# A minibinder against an Alcanivorax Nudix hydrolase

A histidine in an arginine-rich loop marked the binding site on this target, a Nudix hydrolase from Alcanivorax. Every structure and binding outcome described here was computed rather than measured.

Target sequence: MSNHEPVLLVSRHNHPRGSCQRGRMQRQRLIHRASYVVVQDLAGRVCVQKRADDKHFYPGGWDLAAGGVMRPDESPAANLSRELFEELGVQRHFRRWQWFWFANPHHRVWGALARVTVCPRAVSLSDEVVAVDWLPARQALALENATPDTRVALSLLLASRR

Starting 89-residue minibinder: NDDDIEDLVEDGLVASDDLQVIIQELVYTNKGDKEAKKVLEKLEKEFKKEKKKAYKAAKEKDYKGFLKHFIKLIIIVLKAFIYLLKKNQ

A model of the two together, with the target as the first chain:
């Protein structure tokens, strides 16, 4: 989580454009890639993850998907697997994802969106995740303090139910 | 044809993960039955160990080894279902 950690930069059209330190990406609002894994149980409830109160962005908010920023030498499949395991302790292999664009005053990102089903008892929280809850998808979307990018991710997933 | 085999193995890894969810759910739904929980947890541990071998075989491009381990994963899940069917008679 260091501001010195290298991150992948991409164009507005999602083409790789080199790398920089994470801190520079955040300060200059540079376009990067991140994973968005919507985690569900067999009943279709969504795993929502509570953010720490000391986070720079959206302290104490809820993430509706697990994930993180992609490194320059990391494939989207590898990042989806690594971030899911680091946050929730679940080992999954990813083969497919959909790309979506997200931008607000703080961030510009190409998100790799995937969905997995897990057994809730298999989840093991990292220090980065304060708590989890399992909510029906509509209740997750209604959370007042849900992070705006993961809200978009979950909305897109529900709309693309094929 | 090498691309076809790699695609099959990649799908097999996803399927291995999905099979794991099934056995984890069987342990959870039977947690109130001490005997069933003990049997199913043993099978789940066997599943976890075998899945690691399947992942290793895939990483090493040992496709015959991957298939062998994947078949064992299916057998473990079948053992769990057969046990539960017999217990419910």
């Amino acid at each position: 989580m260091s501001n010195h950690e290298p991150v992948l930069l991409v164009s507005r059209h999602n083409h790789p454009r080199g790398s920089c330190q994470r801190g520079r990406m955040q300060r200059q609002r540079l376009i990067h890639r991140a994973s968005y894994v919507v985690v569900q149980d067999l009943a279709g409830r969504v795993c929502v993850q509570k953010r720490a109160d000391d986070k720079h962005f959206y302290p104490g908010g809820w993430d509706l998907a697990a994930g993180g920023v992609m490194r320059p030498d990391e494939s989207p499949a590898a990042n989806l697997s690594r971030e899911l395991f680091e946050e929730l302790g679940v080992q999954r292999h990813f083969r497919r994802w959909q790309w979506f664009w997200f931008a607000n005053p703080h961030h510009r990102v190409w998100g790799a969106l995937a969905r997995v089903t897990v057994c809730p008892r298999a989840v093991s929280l990292s220090d980065e995740v304060v708590a989890v809850d399992w909510l029906p998808a509509r209740q997750a979307l209604a959370l007042e303090n849900a992070t705006p990018d993961t809200r978009v991710a979950l909305s897109l997933l529900l709309a693309s139910r094929r | 044809n090498d691309d076809d085999i790699e695609d099959l193995v990649e799908d097999g890894l996803v399927a291995s993960d999905d099979l794991q969810v099934i056995i984890q759910e069987l342990v959870y739904t039977n947690k109130g039955d001490k005997e069933a929980k003990k049997v199913l947890e043993k099978l789940e541990k066997e599943f976890k160990k075998e899945k690691k071998k399947a992942y290793k075989a895939a990483k090493e491009k040992d496709y015959k080894g991957f298939l062998k381990h994947f078949i064992k994963l299916i057998i473990i899940v079948l053992k769990a279902f057969i046990y539960l069917l017999k217990k419910n008679q």

The binder's first helix lay across that histidine, H93, and the target's nearby R92 and R95, then continued past target L42, T117, V118, C119 and R121. Each design introduced mutations into the best binder so far, the incumbent.

## Design 1: L13Q, D18G, Y55H

Binder L13 and Y55 rested against target H93, Y55 also hydrogen-bonding to its backbone, while D18 paired with target R92. In simulations, the triple mutant was predicted to bind less favorably than the incumbent and was dropped. Q13 and H55 both hydrogen-bonded to H93, but R92 lost its salt bridges to binder positions 17 and 18, which may have outweighed the new bonds.

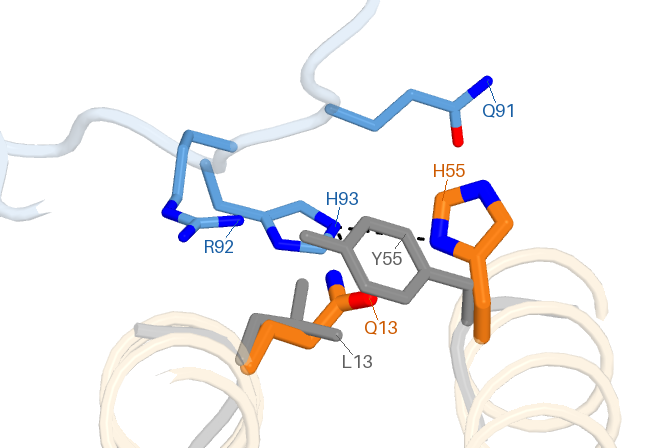
Y55H and L13Q beside target Q91, R92 and H93, with old side chains gray, new ones orange and target residues blue. Dashes in these pictures mark polar contacts in a single prediction; the description keeps to bonds found in a majority of the models.

## Design 2: D7E, V14H, V21I

Binder D7 formed a salt bridge with target R95, V14 touched target H93, and V21 nestled against target L42, T117 and V118. The model said these mutations greatly weakened the interface. No reliable pose emerged to show which was responsible, and the incumbent stayed.

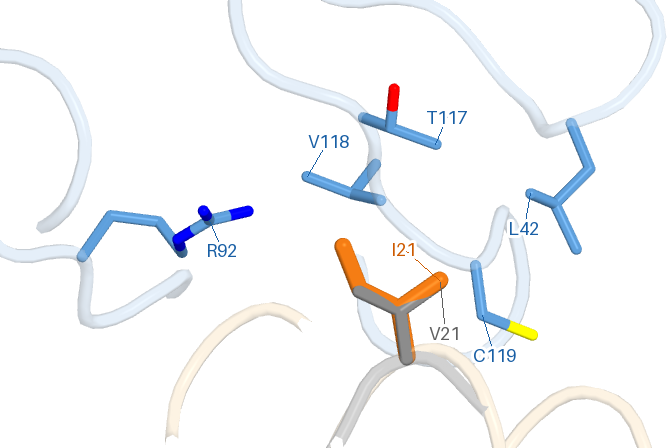
V21I overlaid on the incumbent's pose, near target L42, T117 and V118.

## Design 3: E10I, Q24R, E25M

Binder E10 contacted the target's H93 and R95, Q24 its C119, and E25 its L42. The variant was predicted to bind far less avidly than the incumbent and could not be placed with confidence. Removing two acids and adding an arginine plausibly suited this basic surface poorly.

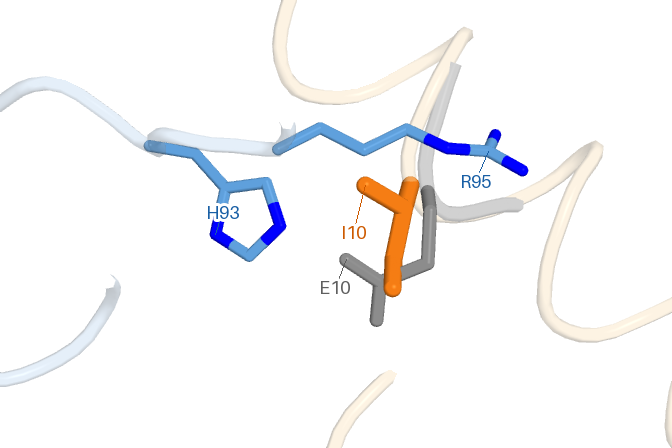
E10I overlaid on the incumbent's pose, near target H93 and R95.

## Design 4: E25K

Binder E25, which lay against target L42, now changed alone. In the simulated complex, E25K was computed to bind far less favorably than the incumbent. Its placement was uncertain, but repulsion between the lysine and target R121 was a reasonable guess.

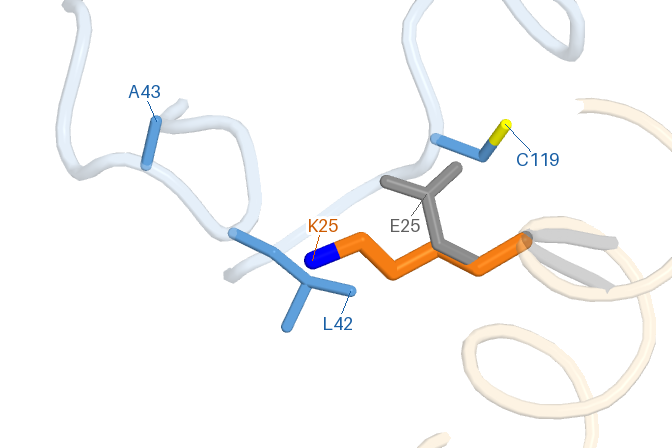
E25K overlaid on the incumbent's pose, near target L42, A43 and C119.

## Design 5: E10Q, K31R, K48N

Binder E10 hydrogen-bonded to target H93 and leaned on R95; K31, in a loop, and K48, on helix 2, had no lasting target contacts. According to the model, the mutations strengthened the interface, and all three entered the incumbent. Q10 kept the hydrogen bond, while R31 and N48 stayed off the target, so the contacts did not explain the gain.

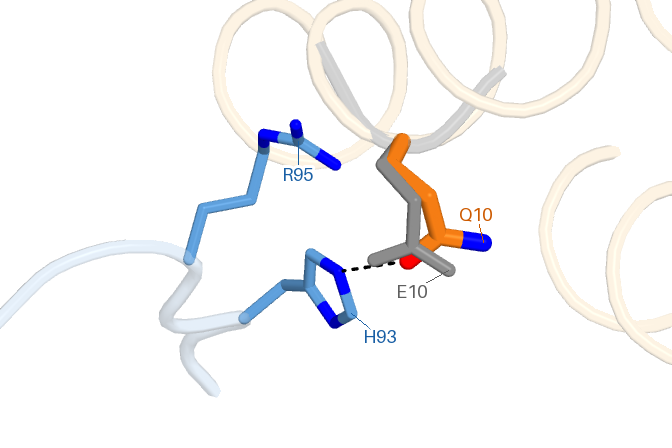
E10Q beside target H93 and R95.

## Design 6: Q24F

In the new incumbent, Q24 touched target C119 and made a backbone hydrogen bond with target R121. Q24F was expected to bind far less avidly and was discarded. No dependable pose was found; perhaps a rigid aromatic ring could not fit where the flexible, polar glutamine had.

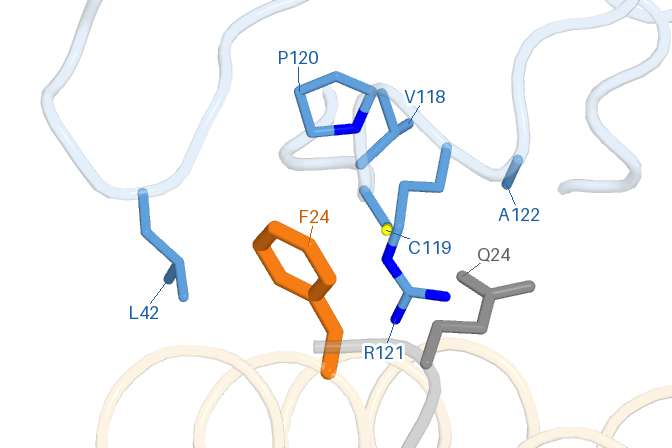
Q24F near target L42, C119, P120 and R121.

## Design 7: F81I

Binder F81, on helix 3, made no sustained contact with the target. Simulations predicted that F81I would bind about as favorably as the incumbent, and it was not adopted. The isoleucine also lay outside the interface, which probably explained the indifference.

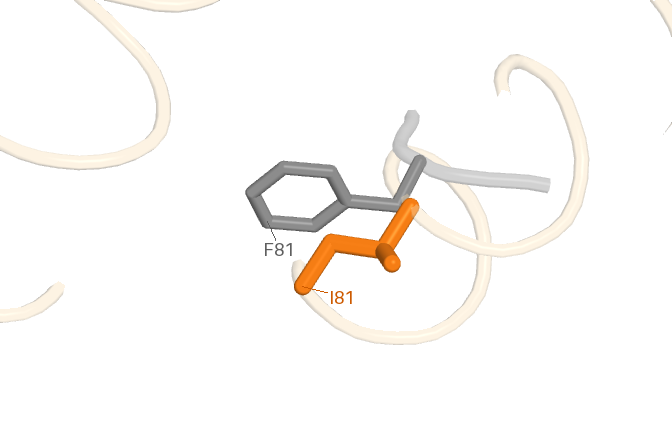
F81I, with no target residue close enough to draw.

## Design 8: Q10E

This mutation reverted binder Q10, which hydrogen-bonded to target H93 and touched R95. The model said Q10E left the interface about as strong, and Q10 stayed. Glutamate made the same hydrogen bond, so acid and amide both seemed to serve. By inference, the gain in design 5 owed more to K31R, K48N or both.

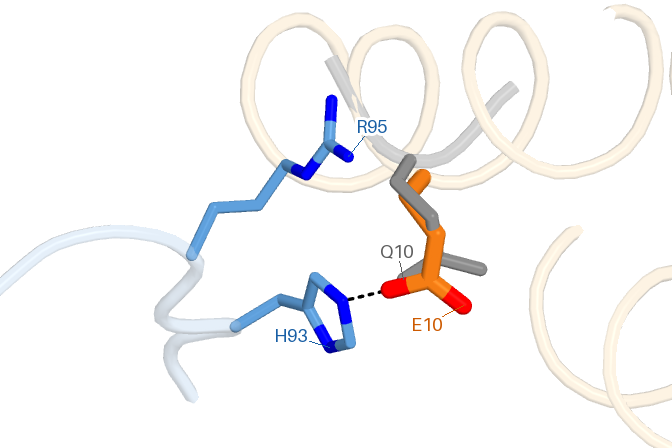
Q10E beside target H93 and R95.

## Design 9: D11G, V14A, D18F

Binder D11 paired with target R95 and R96, V14 sat against H93 and R95, and D18 paired with R92. The variant was predicted to bind far less avidly than the incumbent, with no convincing pose. It lacked both acids and part of the valine's bulk, and glycine may also have destabilized the helix; these effects could not be separated.

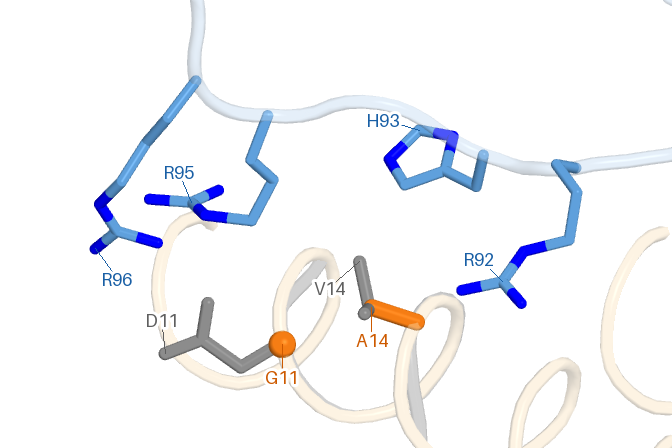
V14A and D11G overlaid on the incumbent's pose, near target R92, H93, R95 and R96.

## Design 10: Y55E

Binder Y55, on helix 2, by now only grazed target R92 and H93. In the simulated complex, Y55E was predicted to bind more favorably, and it became the incumbent. E55 settled against H93, binder D17 gained packing and a hydrogen bond there, and D7 lay against target R95, although Q10 lost its bond to H93 and V27 its contact with target R121. A smaller, acidic side chain plausibly let the basic loop seat better.

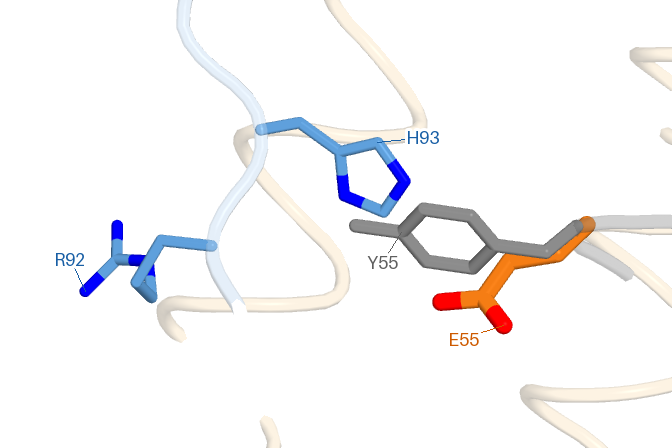
Y55E beside target R92 and H93.

## Design 11: D18W

Binder D18 still formed its salt bridge with target R92. The model said D18W severely weakened the interface, and it was rejected. The binder's position was unresolved, but tryptophan could not supply the charge. Neither could the earlier glycine or phenylalanine, which suggested that losing the acid mattered, whatever bulk contributed.

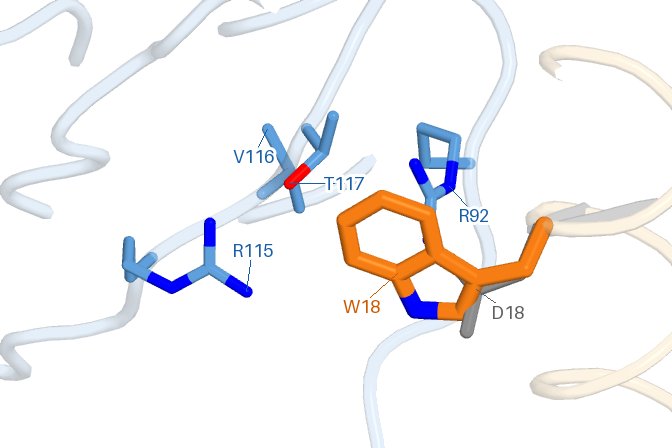
D18W overlaid on the incumbent's pose, near target R92, R115 and T117.

## Design 12: D7E, E25L, E44D

Binder D7 paired with target R95, E25 touched target L42 and C119, and E44 reached from helix 2 to pair with target R121. The variant was expected to bind far less avidly than the incumbent. E7 kept the salt bridge and L25 the packing, but R121 lost its bonds to binder positions 44 and 24, and V21 slipped off L42. Withdrawing negative charge from around R121 was one possible cause.

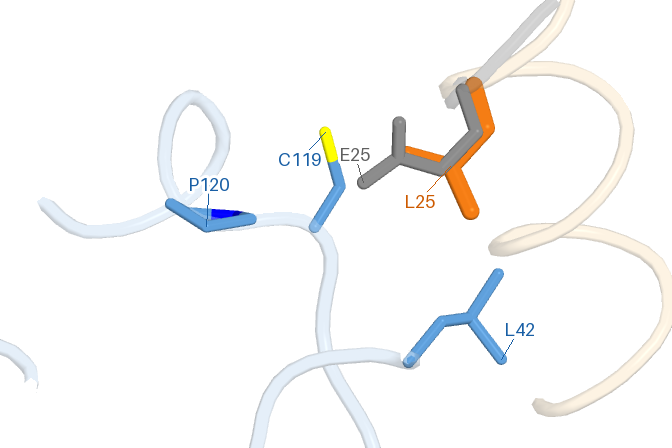
E25L beside target L42, C119 and P120.

## Design 13: Q10Y, D11Q, E44W

Binder Q10 rested on target R95, D11 paired with R95 and R96, and E44 paired with R121. In simulations, this variant was computed to bind far less favorably than the incumbent and had no well-defined pose. The loss of acidic partners for those arginines probably hurt, though the new aromatic rings might also have crowded the interface.

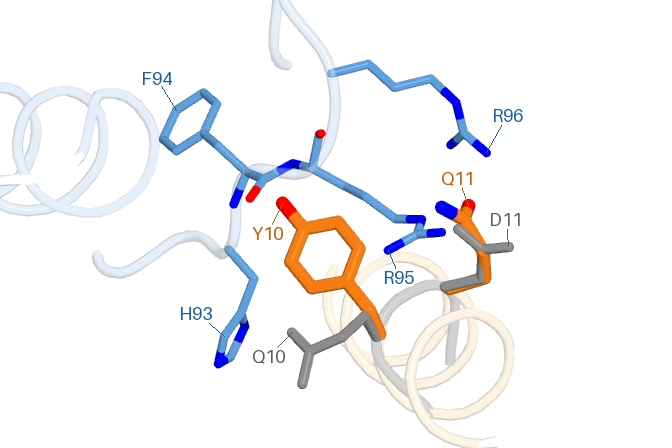
Q10Y and D11Q overlaid on the incumbent's pose, near target H93, F94, R95 and R96.

## Design 14: V21I, E25I, E55D

Binder V21 met the target's L42, T117 and V118, E25 its L42 and C119, and E55 its H93. The model indicated a much weaker interface, so the incumbent stood. I21 left the valine's patch for target R92, I25 kept only L42, and D55 merely brushed target Q91 and H93. Contacts also disappeared at binder D7, D11 and Y28, suggesting that the whole helix had shifted.

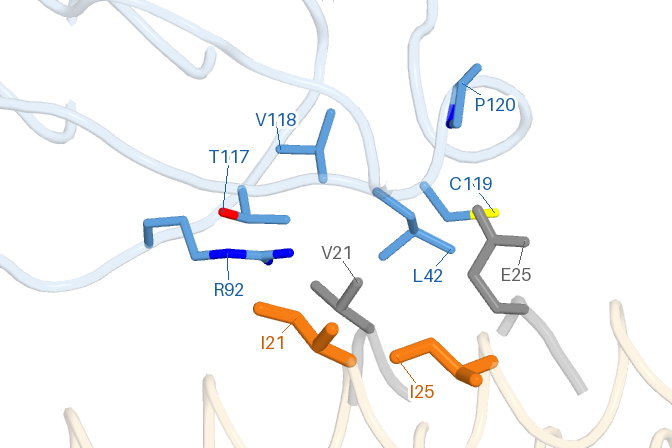
V21I and E25I near target L42, R92, T117, V118 and C119.

## Design 15: D11E, V21I, E55R

Binder D11 bridged target R95 and R96, V21 occupied the patch around target V118, and E55 touched target H93. The variant was predicted to bind much less avidly than the incumbent. E11 preserved its salt bridges, but I21 lost V118 and R55 only skimmed target Q91 and H93. A poorer fit at position 21 or a positive charge beside the basic loop could have been responsible.

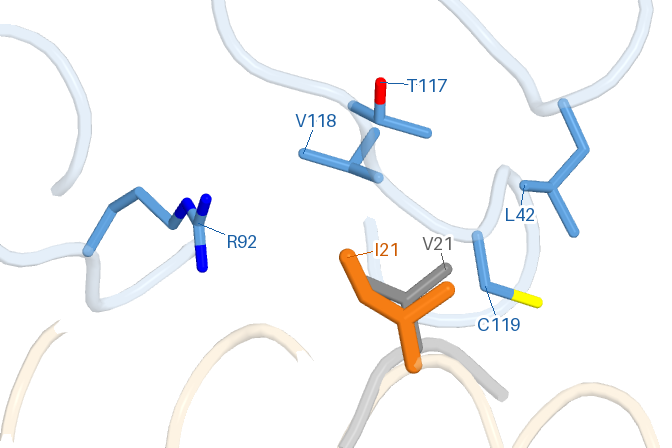
V21I beside target L42, T117 and V118.

## Design 16: V14Y

Binder V14 sat against target H93. Simulations of the complex predicted that V14Y would bind far less favorably than the incumbent. Tyrosine made only glancing contact with target R92, H93 and R115, so it was probably too large to reproduce the valine's close fit.

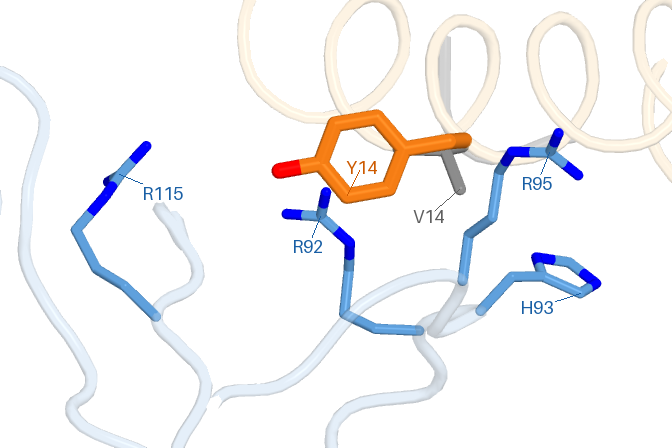
V14Y among target R92, H93, R95 and R115.

## Design 17: E6K

Binder E6, early in helix 1, had no persistent target contact. The model said E6K strengthened the interface, and it joined the incumbent. K6 found no partner either, but binder Q10 now hydrogen-bonded to the backbone of target F94, and V14 touched that residue. Target R121 traded its bonds with binder Q24 and E44 for a salt bridge to E25. The benefit appeared indirect, perhaps a small reseating of the helix.

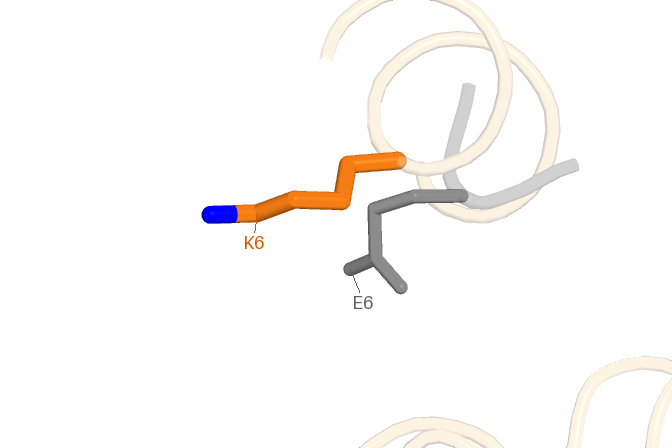
E6K, with no target residue near enough to show.

## Design 18: V21M

Binder V21 still lay against target L42, T117 and V118. V21M was expected to bind less avidly than the incumbent and was set aside. Methionine kept those contacts and, along with binder E25, gained one with target C119, so the contacts did not explain the decline. The patch may simply have preferred a compact side chain.

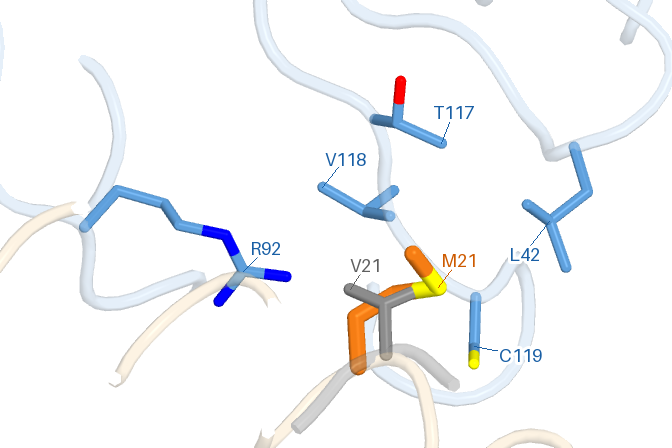
V21M beside target L42, T117, V118 and C119.

## The best design

Design 17 was the best overall, carrying E6K, E10Q, K31R, K48N and Y55E. It was predicted to bind far better than the starting binder, and its interface was modelled with confidence.

Final sequence: NDDDIKDLVQDGLVASDDLQVIIQELVYTNRGDKEAKKVLEKLEKEFNKEKKKAEKAAKEKDYKGFLKHFIKLIIIVLKAFIYLLKKNQ

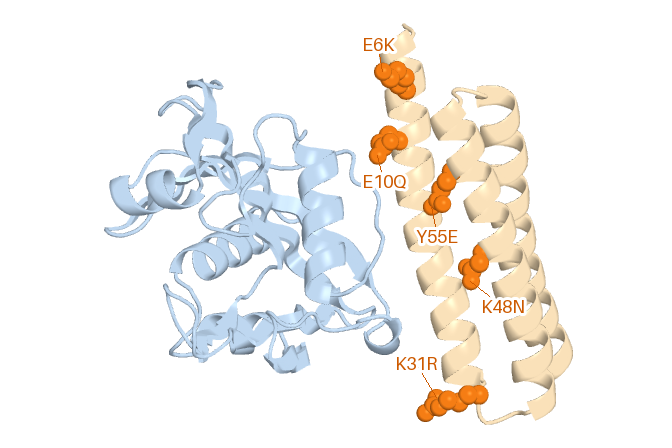
The whole final complex, with the target pale blue, the binder pale orange and side chains that differ from the start as orange spheres.

## What this target wanted from a binder

The predictions favored a helix presenting acids to the target's arginines: binder D7 and D11 toward R95, D11 also toward R96, and E25 toward R121. Aspartate was also favored at binder position 18, near target R92, although its salt bridge was absent from the final model. Around target H93, the preferred arrangement combined hydrophobic L13 and V14, hydrogen bonds from D17, and glutamate rather than tyrosine at position 55. Binder position 10 accepted glutamine or glutamate.

Farther along, the predictions favored a compact valine at binder position 21 against target L42, T117 and V118, with Q24 on target C119 and Y28, never varied, on R121. They disfavored aromatic bulk at binder positions 14, 18 and 24, lysine at 25, and methionine at 21. Isoleucine at 21 appeared only in much poorer designs, though never alone. Every predicted gain left the residues at 11, 14, 18, 21, 24 and 25 in place and came with changes around or beyond them.